# Mutations in a minibinder against an Amborella trichopoda Bet v I/Major latex protein domain-containing protein

The target is a Bet v I/Major latex protein domain-containing protein from Amborella trichopoda.

Target sequence: MEGLVWDELQVKISADALWDVYGTGKLGNLIPKLIPNIINAIHFLEGDGAEGTVIHICFAPGTPGPSSYKERFVKIDNEARVKEALAIEGLKEFGFKKYLVRLEIQEKPGGISVIKSSIQYEIDEEHAWTPPPITIMPFKLIAEKVANYLSESH

Starting binder sequence: MKEKKKELYKEFAKVFQKAVIEIVKDNPELKELLKNDKVQEILKEAFENAFEAYMKRDEKLSPEKFKKILYNVAQIILFAILIENIRKKQ

Modelled complex:
Amino acid sequence: MEGLVWDELQVKISADALWDVYGTGKLGNLIPKLIPNIINAIHFLEGDGAEGTVIHICFAPGTPGPSSYKERFVKIDNEARVKEALAIEGLKEFGFKKYLVRLEIQEKPGGISVIKSSIQYEIDEEHAWTPPPITIMPFKLIAEKVANYLSESH
Amino acid sequence: MKEKKKELYKEFAKVFQKAVIEIVKDNPELKELLKNDKVQEILKEAFENAFEAYMKRDEKLSPEKFKKILYNVAQIILFAILIENIRKKQ
């Protein structure tokens, strides 16, 4: 079973300011500070946020699901402002054959940007259910918190 | 055959219900959310979808393997419920 969940958030923050966070290790360092009740820690196991980086995402205690999982940044395109992170460990026992996070910053006229978030997934036959209970809401929440953080900093 | 399907449904429904209780026991927010009729409907639908998928398989899983799958389904749906509730509160 294959699928896609996505969200778009329009914000009055420059694309460069957003990409400075999303396209680097700054996002991983901010997330546990912005949503500690969901994500307790993010550890950089390999790299510092560039393409090829491996992170270990640890969920807050008592959160259902995997206690943690690992992602590799398989694409960082600074010109297109696109980042893709592929789950490489920790989600297979929940039936995920593929779990690909895509984050994009789109510039708009008037000092406006759009934060685009998506998860492209594949679920094995043993875990096939409809509708799959996969949510984009953590990434929507992160986008809201990052935008608020940047607006307060300026 | 219908009688056997009903017996399997009851057995696996109990397994799913026990999994939900176990998963939320240390999460007061989720325990409170379980009182909500909409949350109960979401959980029941998730179970029924998993059970129908199990019954439709050409090659059946062992009951023990399906019990593990039901535990994983409960975890994923409860995660989605928790995240949605956290987002609504801000």
């Amino acid at each position: 079973m294959e699928g896609l969940v996505w969200d778009e958030l329009q914000v009055k923050i420059s694309a460069d300011a957003l990409w400075d966070v999303y396209g680097t290790g700054k996002l991983g360092n901010l997330i546990p500070k912005l949503i500690p009740n969901i994500i307790n820690a993010i550890h950089f196991l390999e790299g510092d946020g560039a393409e090829g980086t491996v992170i270990h995402i640890c969920f807050a205690p008592g959160t259902p699901g995997p206690s943690s999982y690992k992602e590799r940044f398989v694409k960082i395109d600074n010109e297109a402002r696109v980042k893709e992170a592929l789950a490489i460990e920790g989600l297979k026992e929940f039936g995920f054959k593929k779990y690909l996070v895509r984050l994009e910053i789109q510039e708009k006229p008037g000092g406006i940007s759009v934060i685009k978030s998506s998860i492209q997934y594949e679920i094995d036959e043993e875990h096939a259910w409809t509708p799959p209970p996969i949510t984009i809401m953590p990434f929507k929440l992160i986008a809201e918190k990052v935008a608020n953080y940047l607006s307060e900093s300026h | 055959m219908k009688e056997k399907k009903k017996e399997l449904y009851k057995e696996f429904a109990k397994v799913f219900q026990k999994a939900v209780i176990e998963i939320v026991k240390d999460n007061p927010e989720l325990k409170e959310l379980l009182k909500n009729d909409k949350v109960q409907e979401i959980l029941k639908e998730a179970f029924e979808n998993a059970f129908e998928a199990y019954m439709k398989r050409d090659e059946k899983l062992s009951p023990e393997k399906f019990k593990k799958i039901l535990y994983n389904v409960a975890q994923i749906i409860l995660f989605a419920i928790l995240i949605e509730n956290i987002r609504k509160k801000q």

All structures and binding outcomes here are computed predictions, not assay measurements.

## I69V + V73L

When I69V + V73L is introduced into the binder, the predicted complex is tighter. Both positions lie in helix 4. I69 only grazes target E126 and H127, whereas V69 packs against H127 and W129. V73 has no stable contact, but the longer L73 reaches target W129 and P133, plausibly covering their nonpolar rings. Binder R57 also gains a hydrogen bond to the backbone of target E125. Neither mutation can be credited alone, and the pair becomes the parent.

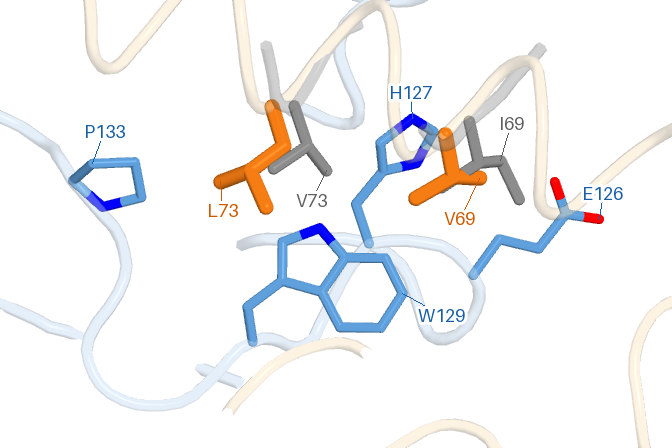
I69V + V73L with target E126, H127, W129 and P133; in close-ups, old side chains are gray, new ones orange and target residues blue. These views use one predicted model apiece and draw its polar contacts as dashes; some don't hold up in repeat predictions, and the text doesn't count them.

## L78M

The predicted effect of L78M is, in short, far worse binding. In helix 4, L78 rests against target P64, while M78 holds no lasting contact. Binder L61, A80 and R87 also lose packing against target E126, T135 and M137, respectively. These scattered losses suggest that branched leucine helps seat the binder in a way flexible methionine does not. The parent is kept.

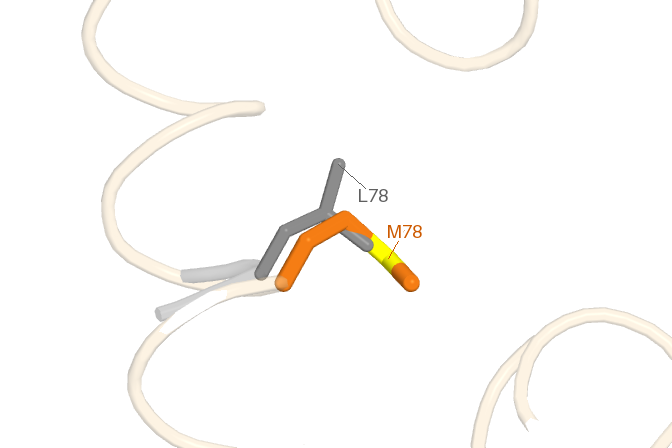
L78M, with the old binder laid onto the new pose and no target residue close enough to draw.

## L82V

L82V is flagged for a large predicted affinity loss. L82, in helix 4, only brushes target T63 and P64, and V82 packs on P64. New packing also forms with target W129 and P132, but binder N72 loses its hydrogen bond to target H127, L73 leaves P133 and F79 leaves P138. Valine is shorter and less suited to helices, so it may shift helix 4. The mutation is dropped.

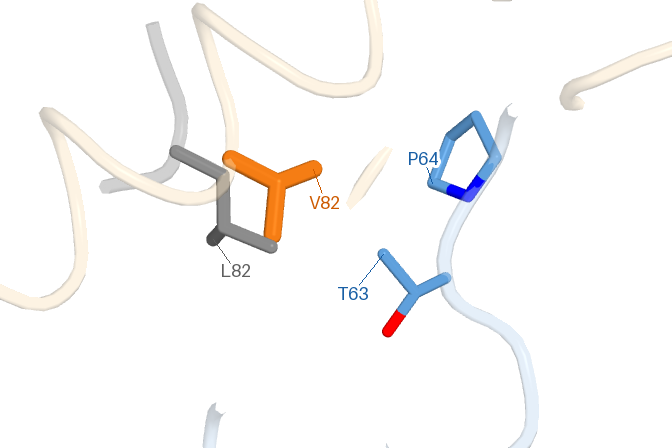
L82V with target T63 and P64.

## R87Y

With R87Y, the modelled complex is tighter. R87, late in helix 4, packs against M137 and K140 of a target helix and forms a salt bridge with E144. Y87 keeps that packing, extends it to L141 and E144, and hydrogen bonds to E144. The aromatic ring probably covers this partly nonpolar surface better, while the hydroxyl preserves a polar link. R87Y joins the parent.

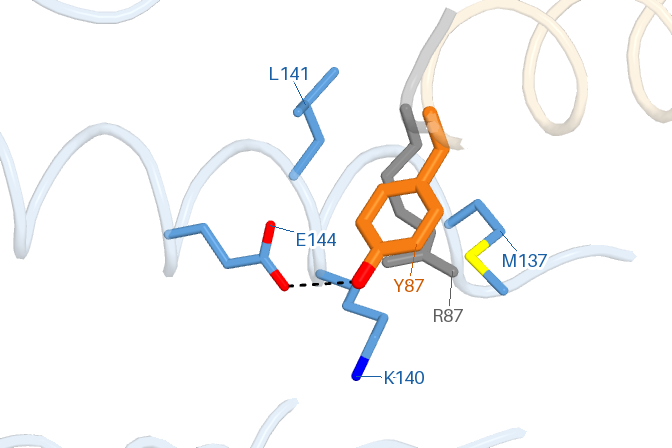
R87Y with target M137, K140, L141 and E144.

## K65V

In a word, predicted binding with K65V is worse. K65, in helix 4, forms a salt bridge with E126 in a target loop. Valine still packs against E126 but cannot pair with its charge, which may account for the loss in this parent. Lysine stays.

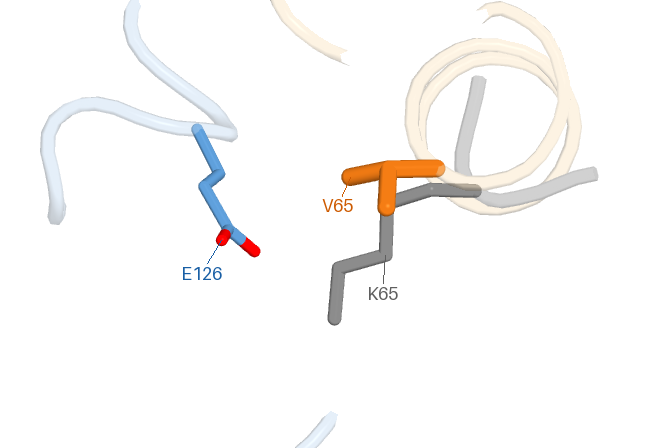
K65V with target E126.

## Q75H + I83V

Q75H + I83V registers as a predicted affinity gain. Both sites are in helix 4. Like Q75, H75 hydrogen bonds to the backbone of target G65 and packs against G65 and F94. Like I83, V83 packs against target I38, M137 and P138. The unchanged contacts explain neither the gain nor which mutation supplies it. Both are carried forward.

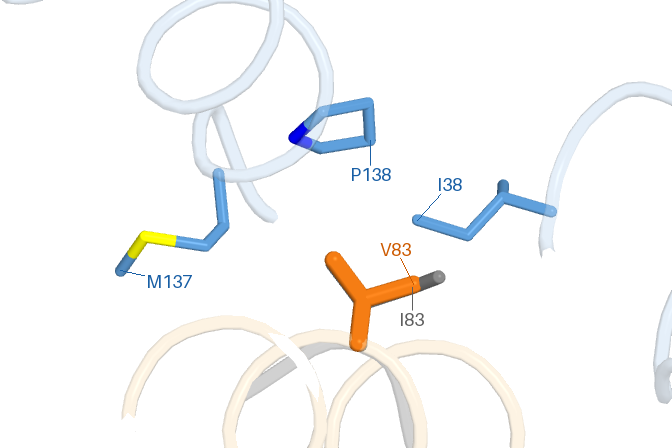
I83V with target I38, M137 and P138.

## L61A + Y87I

When L61A + Y87I is introduced, the predicted complex is weaker. Shortening binder loop residue L61 reduces its packing on target E126 to a glancing touch, although binder V69 now meets E126. I87 retains target M137 and L141 but loses K140 and E144, having no hydroxyl for the hydrogen bond. Either loss could be responsible, and the parent stands.

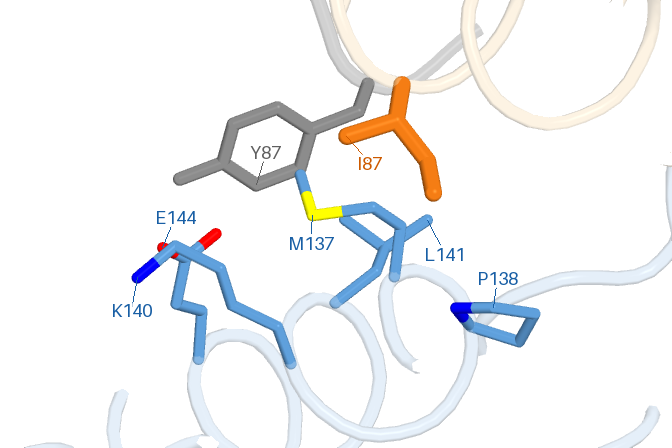
Y87I with target M137, P138, K140, L141 and E144.

## A53G + K65V

The predicted effect of A53G + K65V is best summarized as neutral. A53, in helix 3, gives up a marginal contact with target A128. V65 again trades the salt bridge to target E126 for packing, and binder V69 also packs on E126. Because K65V alone scores worse in an earlier parent, the bridge's value appears to depend on context. Neither mutation is kept.

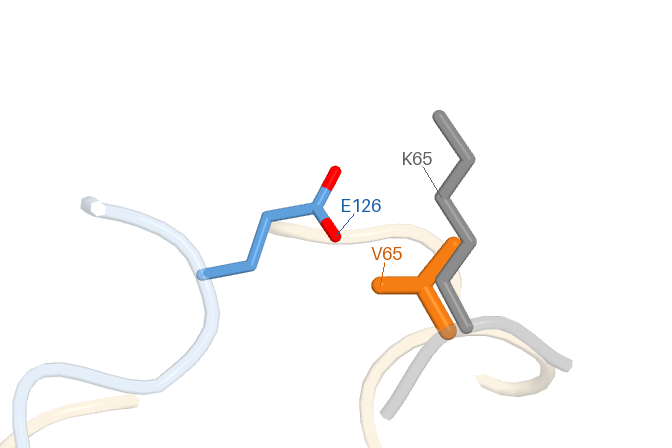
K65V with target E126.

## A53G + L61I

A53G + L61I is flagged as leaving predicted affinity about the same. G53 again loses the faint contact with target A128. I61 packs against target E126 as leucine does, joined by binder V69. Similar nonpolar bulk seems sufficient at this loop position. The parent is unchanged.

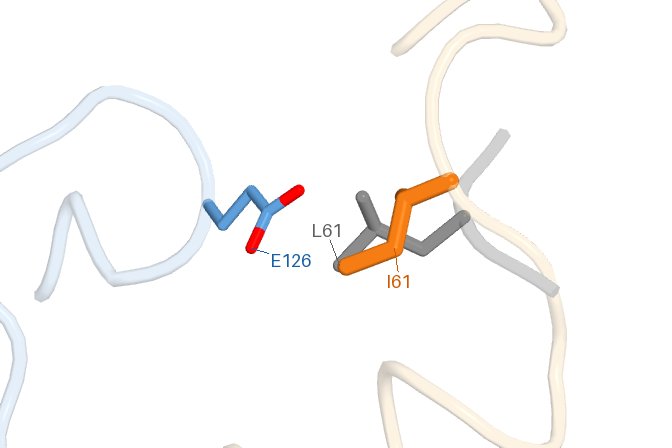
L61I with target E126.

## I76G

With I76G, the modelled complex is about as tight as before. I76, in helix 4, packs against target F94, W129 and P133, whereas glycine only skims P132 and P133. Binder N49 loses its hydrogen bond and packing with target T130, and L73 leaves W129. Meanwhile, binder A50 reaches T130, and A53 and R57 reach W129. This repacking may offset the missing side chain. The mutation is not adopted.

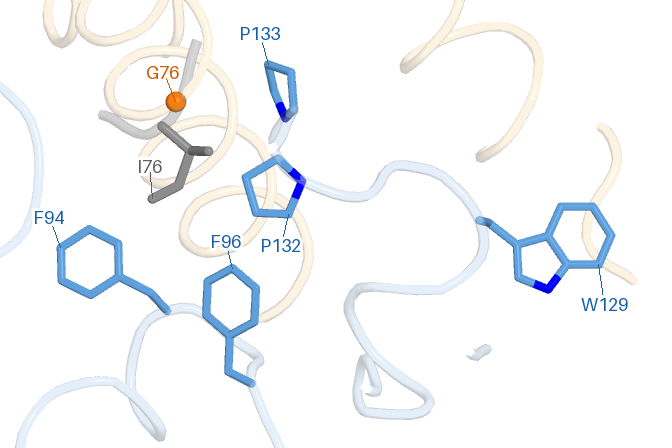
I76G with target F94, F96, W129, P132 and P133.

## L30I + F79L

Put briefly, L30I + F79L is predicted to bind worse. Position 30, in helix 2, contacts target P64 with either residue. F79, in helix 4, spans target I38, F59, T63, P64, T135 and P138, but L79 reaches only P64. Binder N49 and L73 also lose packing on target T130 and P133. Removing the ring from this largely nonpolar site is the likelier cause, though it is not isolated. The parent is retained.

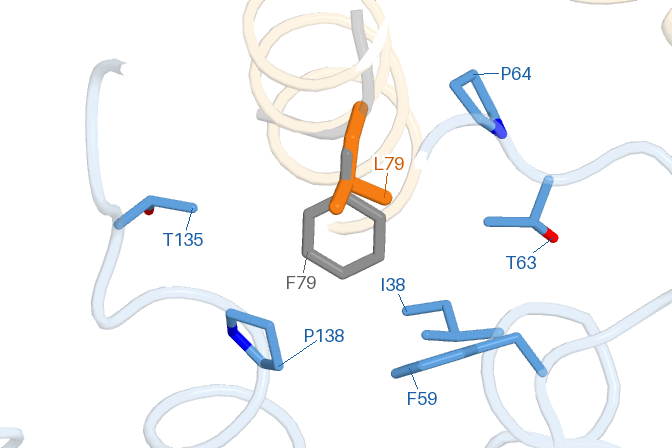
F79L with target I38, F59, T63, P64, T135 and P138.

## A53G + I77T

A53G + I77T registers little change in predicted affinity. The faint contact at position 53 moves from target A128 to W129. In helix 4, T77 packs on target P133 as I77 does, perhaps because threonine retains a branched shape and a methyl group. Binder L73 leaves P133, while E84 gains a hydrogen bond to target T135. The pair is set aside.

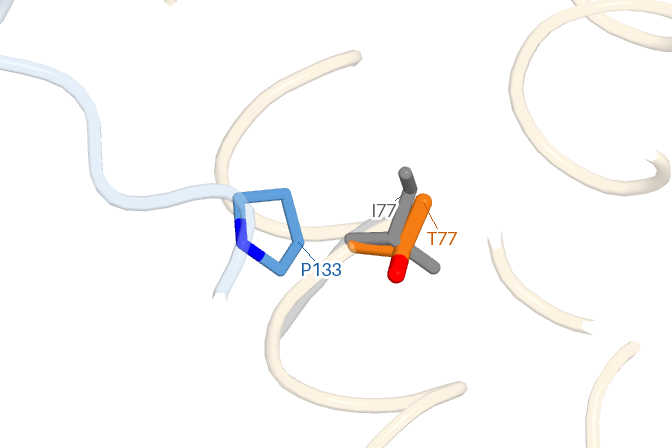
I77T with target P133.

## E45N + R57H

When E45N + R57H is introduced, the predicted complex is essentially no different. Position 45, in helix 3, has no persistent target contact in either form. Binder loop residue 57 exchanges a hydrogen bond to the backbone of target E125 for ring packing against W129, possibly an even trade. The parent stays.

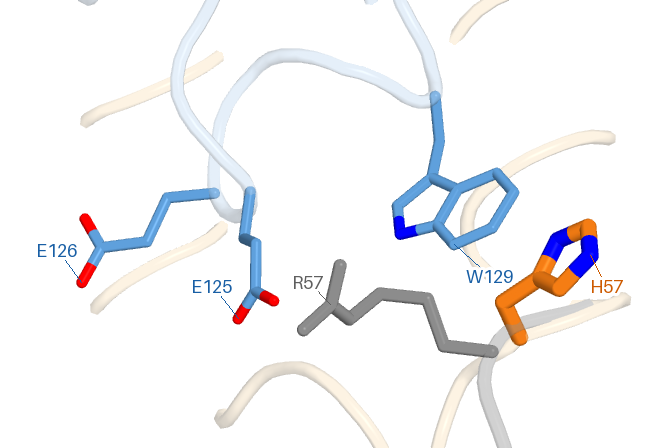
R57H with target E125, E126 and W129.

## F79S + I86V

In a word, the prediction for F79S + I86V is worse. Small, polar S79 keeps only target P64 from the phenylalanine's broad site. Farther along helix 4, V86 keeps target I38 but loses N37. Binder N72, H75 and E84 add interactions with target W129, G65 and T135, respectively, apparently without making up the deficit. The result again suggests a need for F79, although I86V may contribute. Both mutations are discarded.

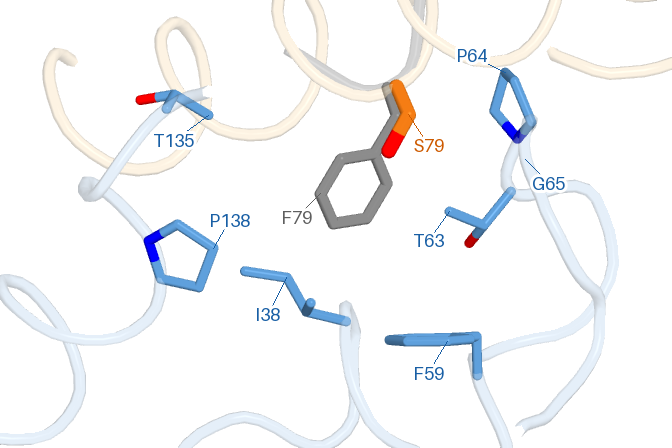
F79S with target I38, F59, T63, P64, G65, T135 and P138.

## L78M + E84P

L78M + E84P is flagged for a large predicted affinity loss. In the parent, L78 packs on target P64 and E84 lightly touches M137. The variant cannot be placed reliably on the target, so its contacts are unknown. Proline lacks a backbone NH and could distort helix 4, but L78M is already strongly unfavorable alone. The parent is kept.

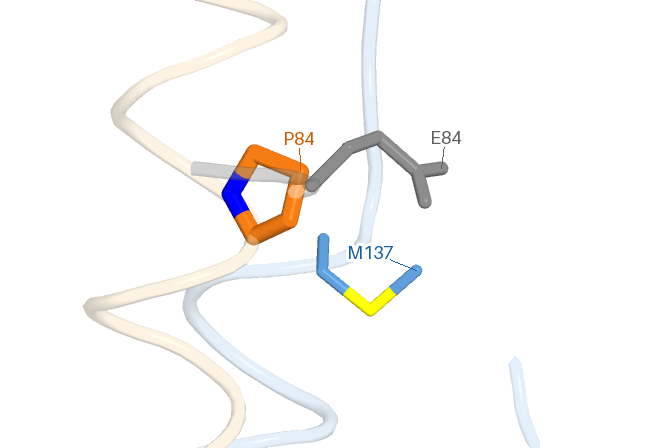
E84P with target M137, the variant laid onto the earlier design's pose.

## V24A + V69I

With V24A + V69I, the modelled complex is about equally tight. Position 24, in helix 1, makes no regular target contact either way. Restoring I69 extends packing from target H127 to E126 and W129. At target T135, binder E84 gains a hydrogen bond and F79 loses contact. Position 69 seems to accept either residue, hinting that V73L matters more in the first variant. The parent stands.

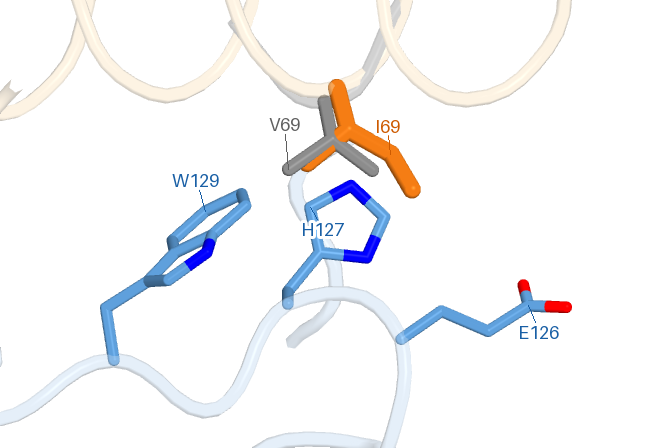
V69I with target E126, H127 and W129.

## Final design and interface preferences

The best design carries I69V + V73L + Q75H + I83V + R87Y. It is predicted to bind far better than the start, with a confidently modelled interface.

Final binder sequence: MKEKKKELYKEFAKVFQKAVIEIVKDNPELKELLKNDKVQEILKEAFENAFEAYMKRDEKLSPEKFKKVLYNLAHIILFAILVENIYKKQ

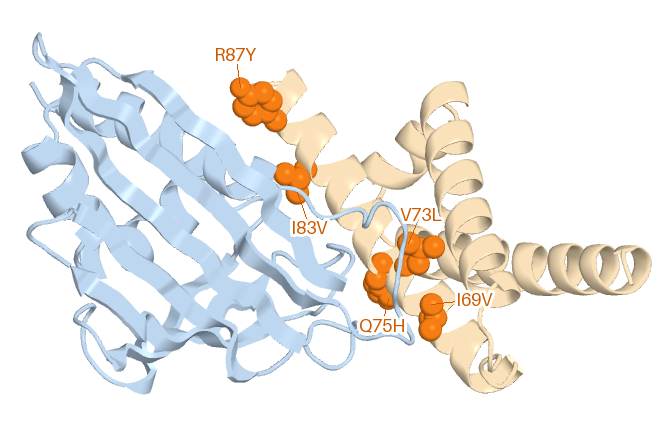
The final complex, with the target pale blue, the binder pale orange and side chains that differ from the start as orange spheres.

The predictions favor a binder whose helix 4 lays nonpolar side chains across the target's proline-rich loops and adjoining helix. They favor a large aromatic residue at binder position 79, facing target I38, F59, P64 and P138, and leucine at 78 and 82 beside target P64. Binder L73 covers target W129 and P133, while compact V83 fits against I38, M137 and P138. At position 87, tyrosine is favored, combining packing with a hydrogen bond to target E144.

Polar anchors complete the modelled interface: binder H75 with the backbone of target G65, N72 with E93 and H127, and K65 with E126, though that salt bridge is not always needed. Binder positions 53, 57, 69, 76 and 77 tolerate the replacements tried. The predictions most strongly disfavor methionine at 78 and valine at 82. On evidence from paired mutations, they also caution against shrinking F79, replacing Y87 with isoleucine while trimming L61, and placing proline in helix 4.